Student: The target is a LysM peptidoglycan-binding domain-containing protein from Fulvivirga, possibly just one domain of it.

Target sequence: MTTQIKSKGIRTIHIVKESESLTTIAREFYGNPSLWKHIYEANIDKIKGPNNIKTGQKLIIPNLPK

Starting nanobody: QVQLQESGGGLVQPGGSLRLSCAASGSNLPFNVMGWYRQDPGKGRELVALINNRGEPYYAGSVKGRFTISRDNAKNTVYLEMSSLKPEDTAVYYCNADLIDGSSDLNEFWGQGTQVTVSS

Here is the predicted structure of the unmutated complex.
Amino acid sequence: MTTQIKSKGIRTIHIVKESESLTTIAREFYGNPSLWKHIYEANIDKIKGPNNIKTGQKLIIPNLPK
Amino acid sequence: QVQLQESGGGLVQPGGSLRLSCAASGSNLPFNVMGWYRQDPGKGRELVALINNRGEPYYAGSVKGRFTISRDNAKNTVYLEMSSLKPEDTAVYYCNADLIDGSSDLNEFWGQGTQVTVSS
Repeated sequence: MTTQIKSKGIRTIHIVKESESLTTIAREFYGNPSLWKHIYEANIDKIKGPNNIKTGQKLIIPNLPK
Repeated sequence: QVQLQESGGGLVQPGGSLRLSCAASGSNLPFNVMGWYRQDPGKGRELVALINNRGEPYYAGSVKGRFTISRDNAKNTVYLEMSSLKPEDTAVYYCNADLIDGSSDLNEFWGQGTQVTVSS
């Protein structure tokens, strides 16, 4: 069974590690923890709140707007 | 068109081993994440293991230390080496892969599943 889900403007998919938060992930990918909202908004259908990510979860890491 | 085909499932006694393979066809681009999920009768589909394109794995706690995920990017193939199998590992195992194409679009693909049964 093959399911195709299209979303535009994606930089990569990140597998959440133990002890990560959206702010630590934003620091890793964007060099700026304050940019965490871009990650949150790209994953709004999967994350119930900004502090609700789980180890092993796949998160879309979007490209930032220029 | 991308297709994922699992193989290697079967019937095995407790304590036994199996190696699952999943070959991807129809893509010239490397997958960003490949992995395995499983579905128990009466439960939802659960994550077993993931591996990114740098070879970094993640394992669900229930299989850590017993299962090993690996991938061969040249063959677009992901493997799950399963050891010390227990009856609770009985499930249909599904291959999963994520591809970000040349237009930065995410595409997700699933295999058809392969049955693993661990029973005396």

Tutor: Every structure and every effect on binding discussed here is computed, not measured.

Student: Numbering each chain sequentially, what do the binder mutations N52->W and Y58->T in CDR2 do?

Tutor: Predicted binding is greatly reduced. Originally, N52 only grazes target I15, while Y58 rests on target T55 and G56 and hydrogen-bonds to the T55 backbone. The variant has no reliable pose, so its contacts cannot be read. Tryptophan may be too bulky here, but the mutations are not separated. The starting design stays.

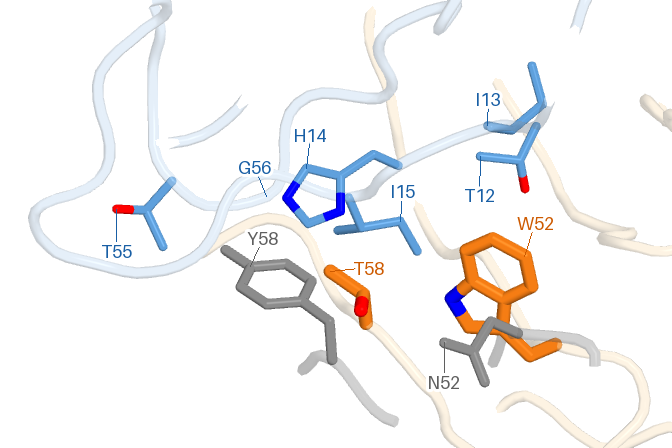
Close-up of N52->W and Y58->T near target I13, I15, T55 and G56, with old side chains gray, new ones orange and target residues blue. Here and below, any dashes link polar atoms that lie close in one sampled model; the text counts only contacts that most of the models share.

Student: What about Y58->T with L106->V in CDR3?

Tutor: Computed binding goes up, making this the best design so far. The pose shifts, and T58 lies against target I15 instead of T55 and G56. V106 keeps leucine's hydrophobic contact with target I13 and I60, but gives up I10 and the backbone hydrogen bond to S7. Binder I100 gains target I13, while binder S104 loses its backbone bonds to target G9 and I10. Either mutation could drive the gain. Since T58 is tolerated here, W52 looks the likelier problem in the first trial.

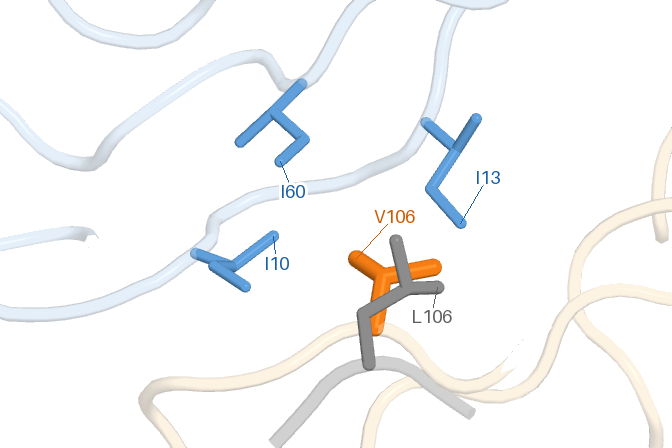
Close-up of L106->V near target I10, I13 and I60, with the old binder laid onto the new pose.

Student: Building on that, how do S104->N, V106->Y and N107->Y in CDR3 fare?

Tutor: The design is predicted to bind better, and all three carry forward in the best design so far. The pose moves again. S104 was hardly in contact, but N104 pairs its backbone with target G9 and I10. Y106 keeps target I13 and I60, adds packing on K6, S7 and I10, and forms backbone hydrogen bonds with K6 and S7. Y107 covers target T3, Q4 and I5, where asparagine had no lasting contact. Binder E108 also gains a salt bridge to target K6. The larger side chains plausibly help seat the loop along the target's backbone, though they share the credit.

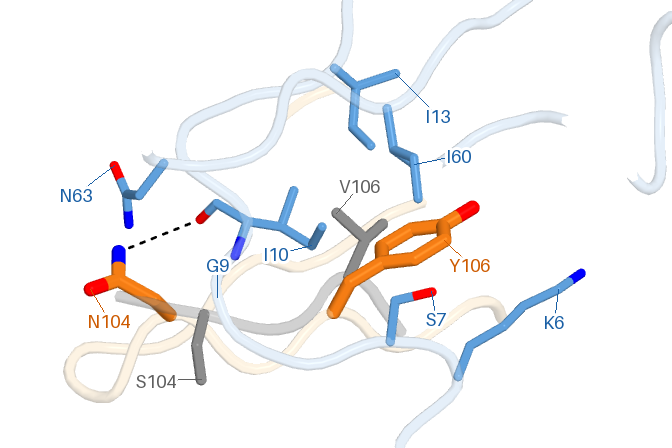
Close-up of V106->Y and S104->N near target K6, S7, G9, I10, I13 and I60, with the old binder laid onto the new pose.

Student: Suppose we take F31->M in CDR1, with P57->A and T58->Y in CDR2.

Tutor: Predicted binding is essentially unchanged, so these are not kept. Positions 31 and 57 make no steady contact before or after. Y58 trades target I15 for T55 and G56, while binder V33 gains target K58 and binder D98 gains target I13. Position 58 seems able to use either patch.

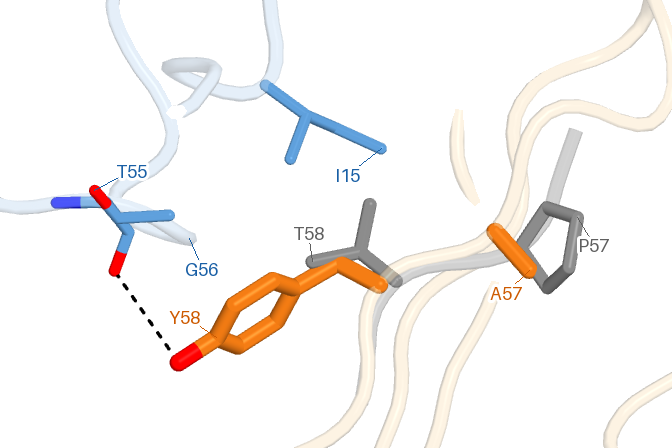
Close-up of T58->Y and P57->A near target I15, T55 and G56.

Student: And V33->L in CDR1 with Y106->L?

Tutor: That pair is far inferior by the score and is dropped. V33 sits on target I13 and I15, whereas L33 touches I15 and K58. L106 retains all of tyrosine's partners, but binder I100 loses target I13. The longer side chain at 33 may disturb the fit around I13, although leucine at 106 could also fill its site less well.

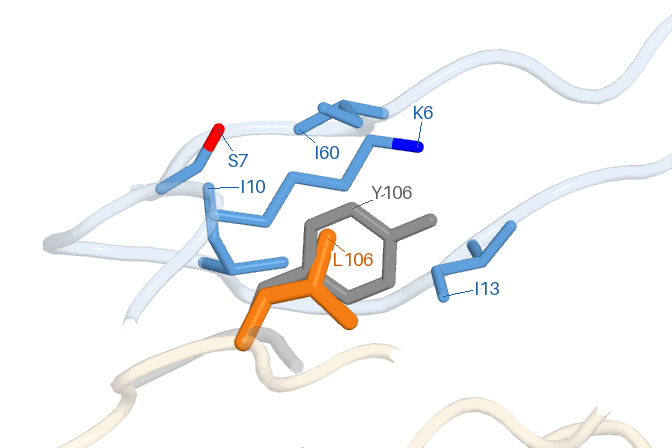
Close-up of Y106->L near target K6, S7, I10, I13 and I60.

Student: What if Y106->L comes with N104->G?

Tutor: Computed binding goes down, and the best design so far stands. G104 keeps a backbone bond to target I10 but lets go of G9. L106 still touches target I10, I13 and I60, yet its backbone now pairs with I5 instead of K6 and S7. Glycine's flexibility may let the loop slip. The drop is smaller than in the previous trial, hinting that L33 carried a cost of its own.

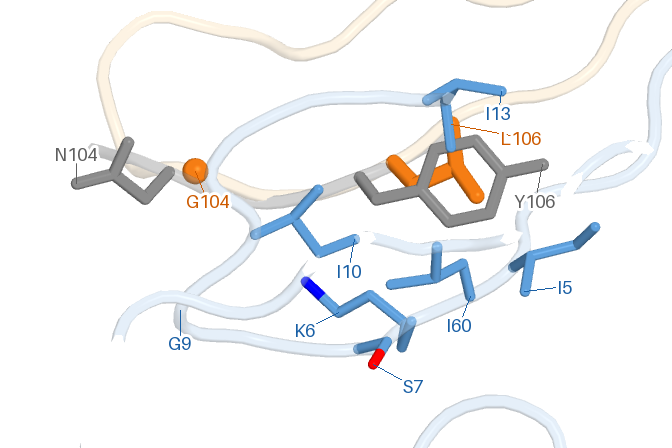
Close-up of Y106->L and N104->G near target I5, K6, S7, G9, I10, I13 and I60.

Student: How about Y106->K and E108->Y, both in CDR3?

Tutor: This variant is predicted to bind much worse and is set aside. K106 still touches target I13 and I60, but loses K6, S7 and I10 and puts a positive charge near target K46. Y108 finds target T3 and I5 at the expense of glutamate's salt bridges to K6 and K58. Both mutations make the binder more positive against a lysine-rich surface, which probably hurts. A new salt bridge from binder E56 to target K17 does not compensate.

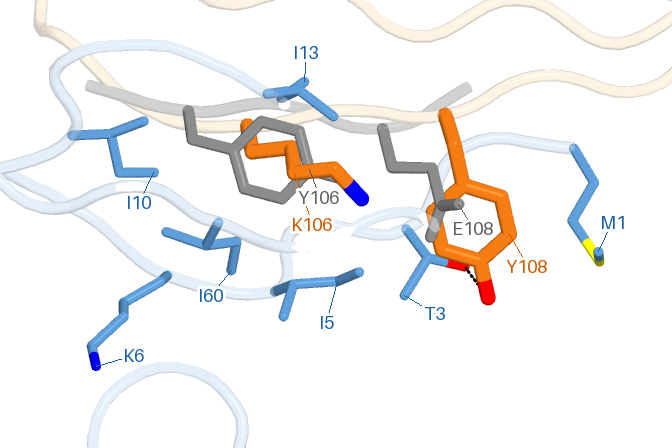
Close-up of Y106->K and E108->Y near target T3, I5, K6, I10, I13 and I60.

Student: What happens with I100->W and Y106->F in CDR3?

Tutor: Predicted binding falls sharply, and neither is kept. I100 had been nestled against target I10, T12 and I13, with Y106 sharing I10 and I13. No trustworthy pose emerges for the variant. Tryptophan might crowd that shared patch, but losing the tyrosine hydroxyl could matter too.

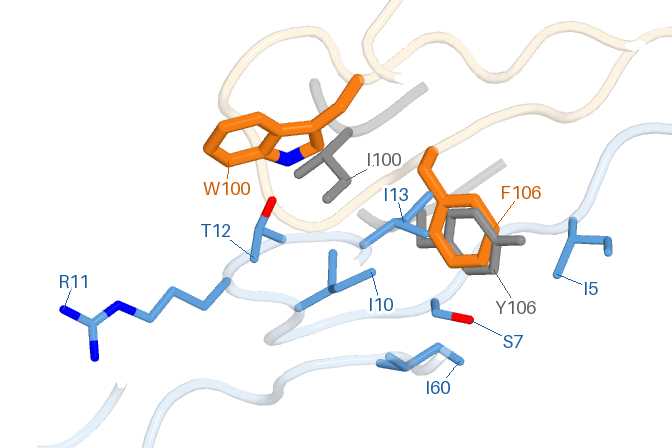
Close-up of Y106->F and I100->W near target S7, I10, T12, I13 and I60.

Student: And N104->D together with E108->P?

Tutor: By the score it is far inferior, so we keep the best design so far. D104 still touches target G9 but loses the hydrogen bonds to G9 and I10. P108 has no steady contact, so the salt bridges to target K6 and K58 disappear. Binder Y106 also loses its backbone bond to target K6. Proline removes a charge and restricts the backbone, while aspartate lacks asparagine's side-chain hydrogen-bond donor, so either could unsettle the loop.

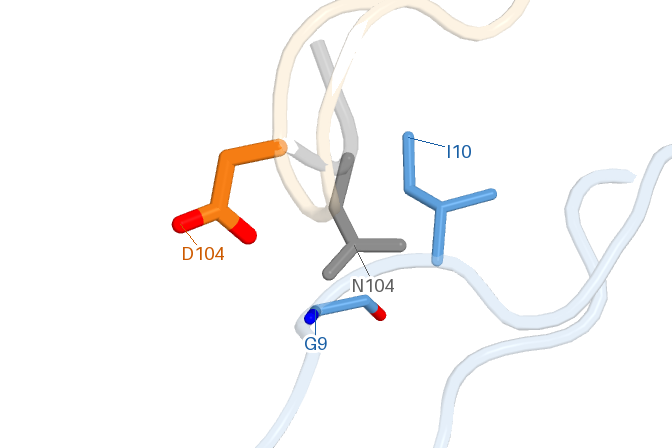
Close-up of N104->D near target G9 and I10, with the old binder laid onto the new pose.

Student: What comes of F31->M with G102->L in CDR3?

Tutor: Predicted binding is improved, and both mutations join the best design so far. Neither position holds a steady target contact, before or after. Elsewhere, binder V33 gains target K58 and binder D98 gains target I13, but those contacts also appeared in the earlier F31->M trial without a benefit. An effect on loop shape is possible, but the contacts do not explain this result.

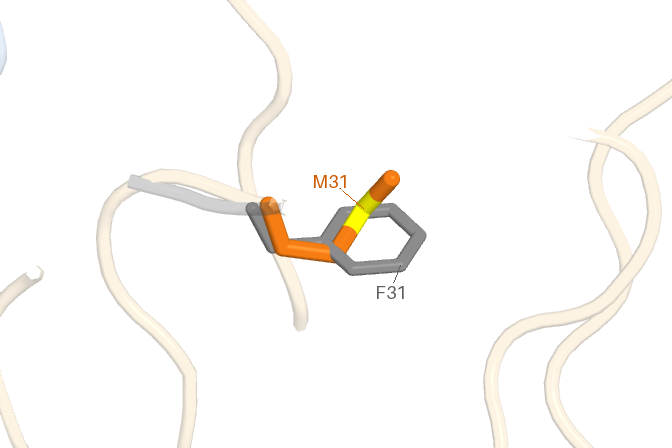
Close-up of F31->M, with no target residue near enough to be drawn.

Student: From there, what about L50->V and I51->V in CDR2, plus Y107->I?

Tutor: Computed binding goes down steeply, and the mutations are discarded. L50 had rested on target I15 and K58, I51 had only brushed I15, and Y107 had covered target T3, Q4 and I5. The variant's placement is too uncertain to interpret. All three side chains shrink, so lost packing is a reasonable guess.

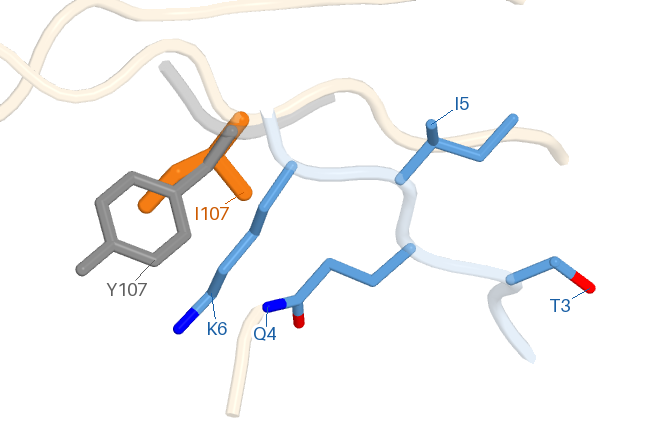
Close-up of Y107->I near target T3, Q4, I5 and K6.

Student: How does N32->L in CDR1 do with Y107->L and E108->Y?

Tutor: It is predicted to bind far worse and is not carried forward. N32 hydrogen-bonds to target T12 and leans on I13, while L32 cannot make that side-chain bond and scarcely reaches I13. Neither L107 nor Y108 keeps a steady contact, removing the packing on target T3, Q4 and I5 and the salt bridges to K6 and K58. Hydrophobic side chains seem poor substitutes where the target offers polar partners, though the losses cannot be ranked.

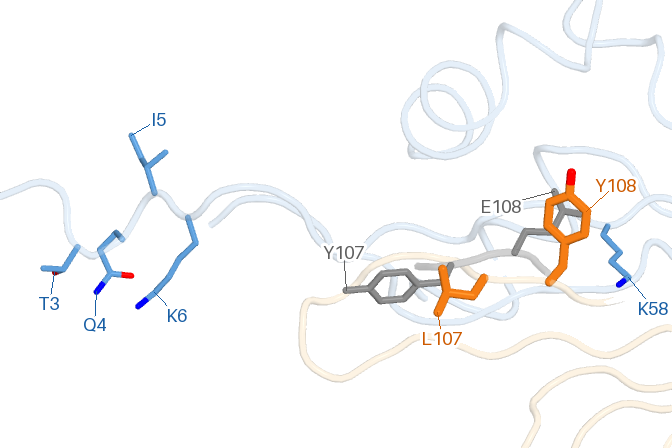
Close-up of Y107->L and E108->Y near target T3, Q4, I5, K6 and K58.

Student: And N96->W with D105->T in CDR3?

Tutor: Predicted binding is heavily reduced, leaving the best design so far in place. N96 had hydrogen-bonded to target K58, and D105 had touched target I5. The variant gives no dependable pose. Placing a large ring beside K58 and removing a negative charge are both plausible causes.

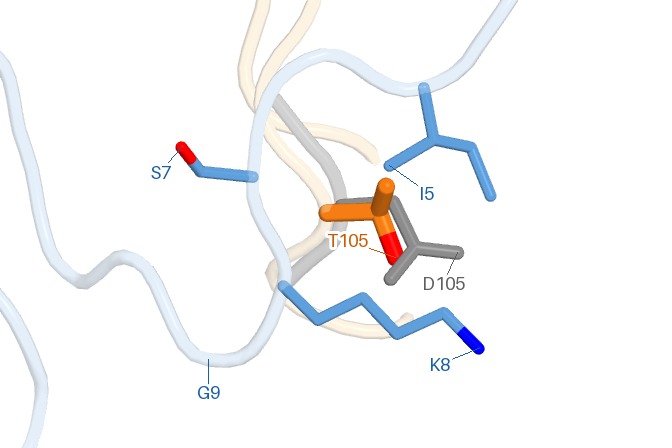
Close-up of D105->T near target I5, S7, K8 and G9, with the variant laid onto the earlier design's pose.

Student: What do Y106->W and Y107->N give?

Tutor: A design that is much inferior by the score, so it is left behind. W106 keeps target I13 and I60 and reaches K46 and K58, but abandons I10 and the backbone pairing with K6 and S7. N107 loses tyrosine's hold on target T3, Q4 and I5. The bigger ring at 106 may pull the loop away from the strand just as 107 stops anchoring it.

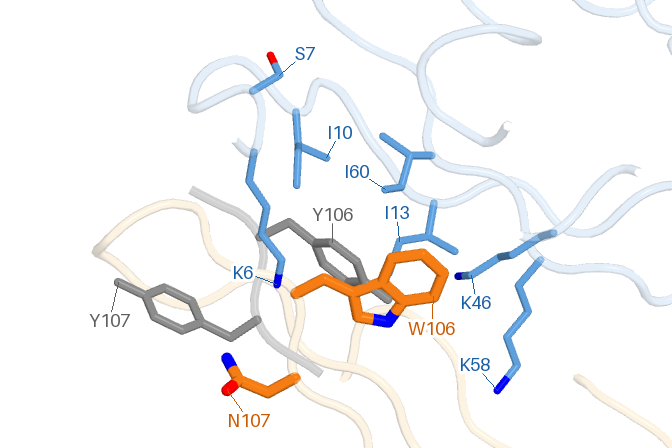
Close-up of Y106->W and Y107->N near target K6, S7, I10, I13, K46, K58 and I60.

Student: What about V33->L and Y106->L, now with M31 and L102 present?

Tutor: Computed binding again drops a long way, and the pair is not kept. L106 preserves tyrosine's partners, while L33 keeps target I15 and K58 but loses I13. Neighboring binder N32 loses target I13 as well. The repeat supports the idea that packing around I13 matters, without isolating either mutation.

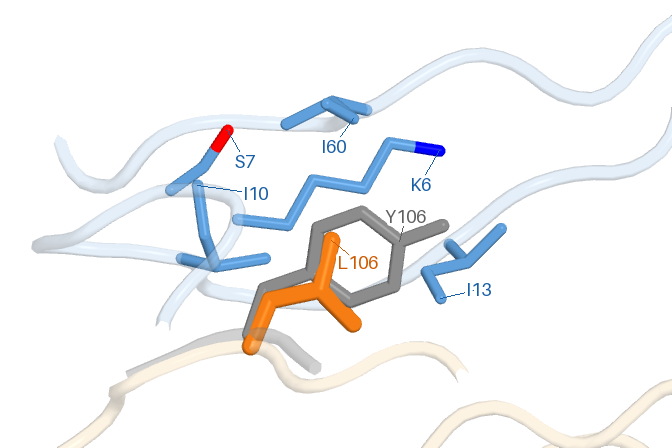
Close-up of Y106->L near target K6, S7, I10, I13 and I60.

Student: And N32->T with L50->Y?

Tutor: The variant is predicted to bind much worse and is dropped. T32 loses the hydrogen bond to target T12 and hardly meets I13. Y50 touches target I15 and K58 just as leucine did, while binder V33 loses K58. Threonine may be too short to replace asparagine, and the tyrosine ring may crowd its neighbors.

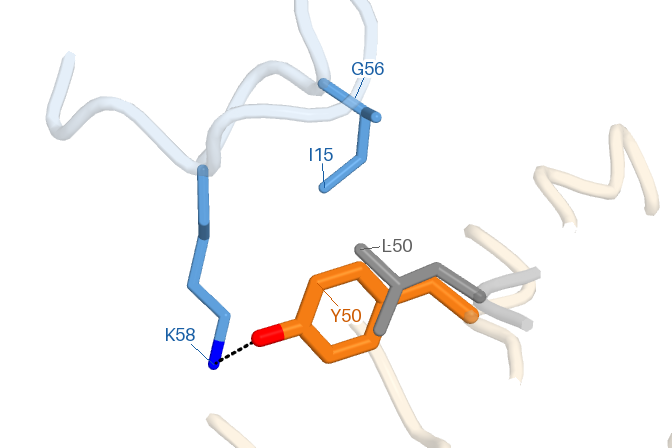
Close-up of L50->Y near target I15, G56 and K58.

Student: Which design is best overall?

Tutor: The one carrying F31->M, Y58->T, G102->L, S104->N, L106->Y and N107->Y relative to the start. It is predicted to bind far better than the starting nanobody, and its modelled interface is confident.

Final sequence: QVQLQESGGGLVQPGGSLRLSCAASGSNLPMNVMGWYRQDPGKGRELVALINNRGEPTYAGSVKGRFTISRDNAKNTVYLEMSSLKPEDTAVYYCNADLIDLSNDYYEFWGQGTQVTVSS

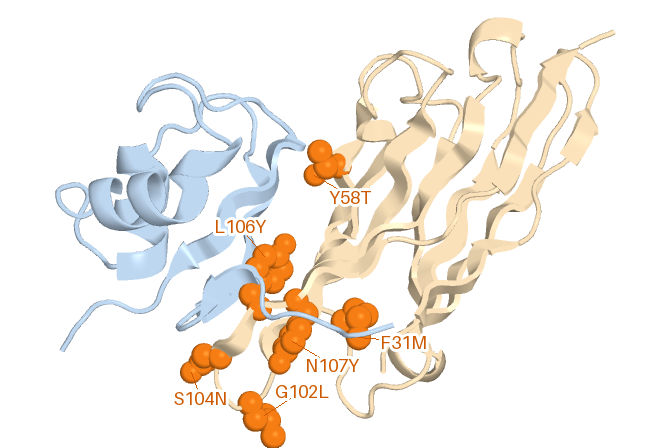
The whole final complex, with the target pale blue, the binder pale orange and side chains that differ from the start as orange spheres.

Student: So what does this target want from a binder?

Tutor: The predictions favor a CDR3 that pairs backbone to backbone with target K6, S7, G9 and I10. Asparagine at binder 104 and tyrosine at 106 supply that pairing, with Y106 also reaching the hydrophobic patch of target I10, I13 and I60. Tyrosine at binder 107 covers target T3, Q4 and I5.

They also favor modest aliphatic side chains at binder V33, L50 and I100 over the patch around target I13 and I15, with threonine or tyrosine at 58. Polar partners complete the interface: binder N32 for target T12, binder N96 and D98 for target K58, and binder E108 for target K6 and K58.

What they disfavor is tryptophan at binder 52, 96, 100 or 106, larger residues at 33 or 50, smaller ones at 107, lysine at 106, and replacing N32, N104 or E108. Since every mutation came with others, these are patterns across combinations and remain uncertain for any single position.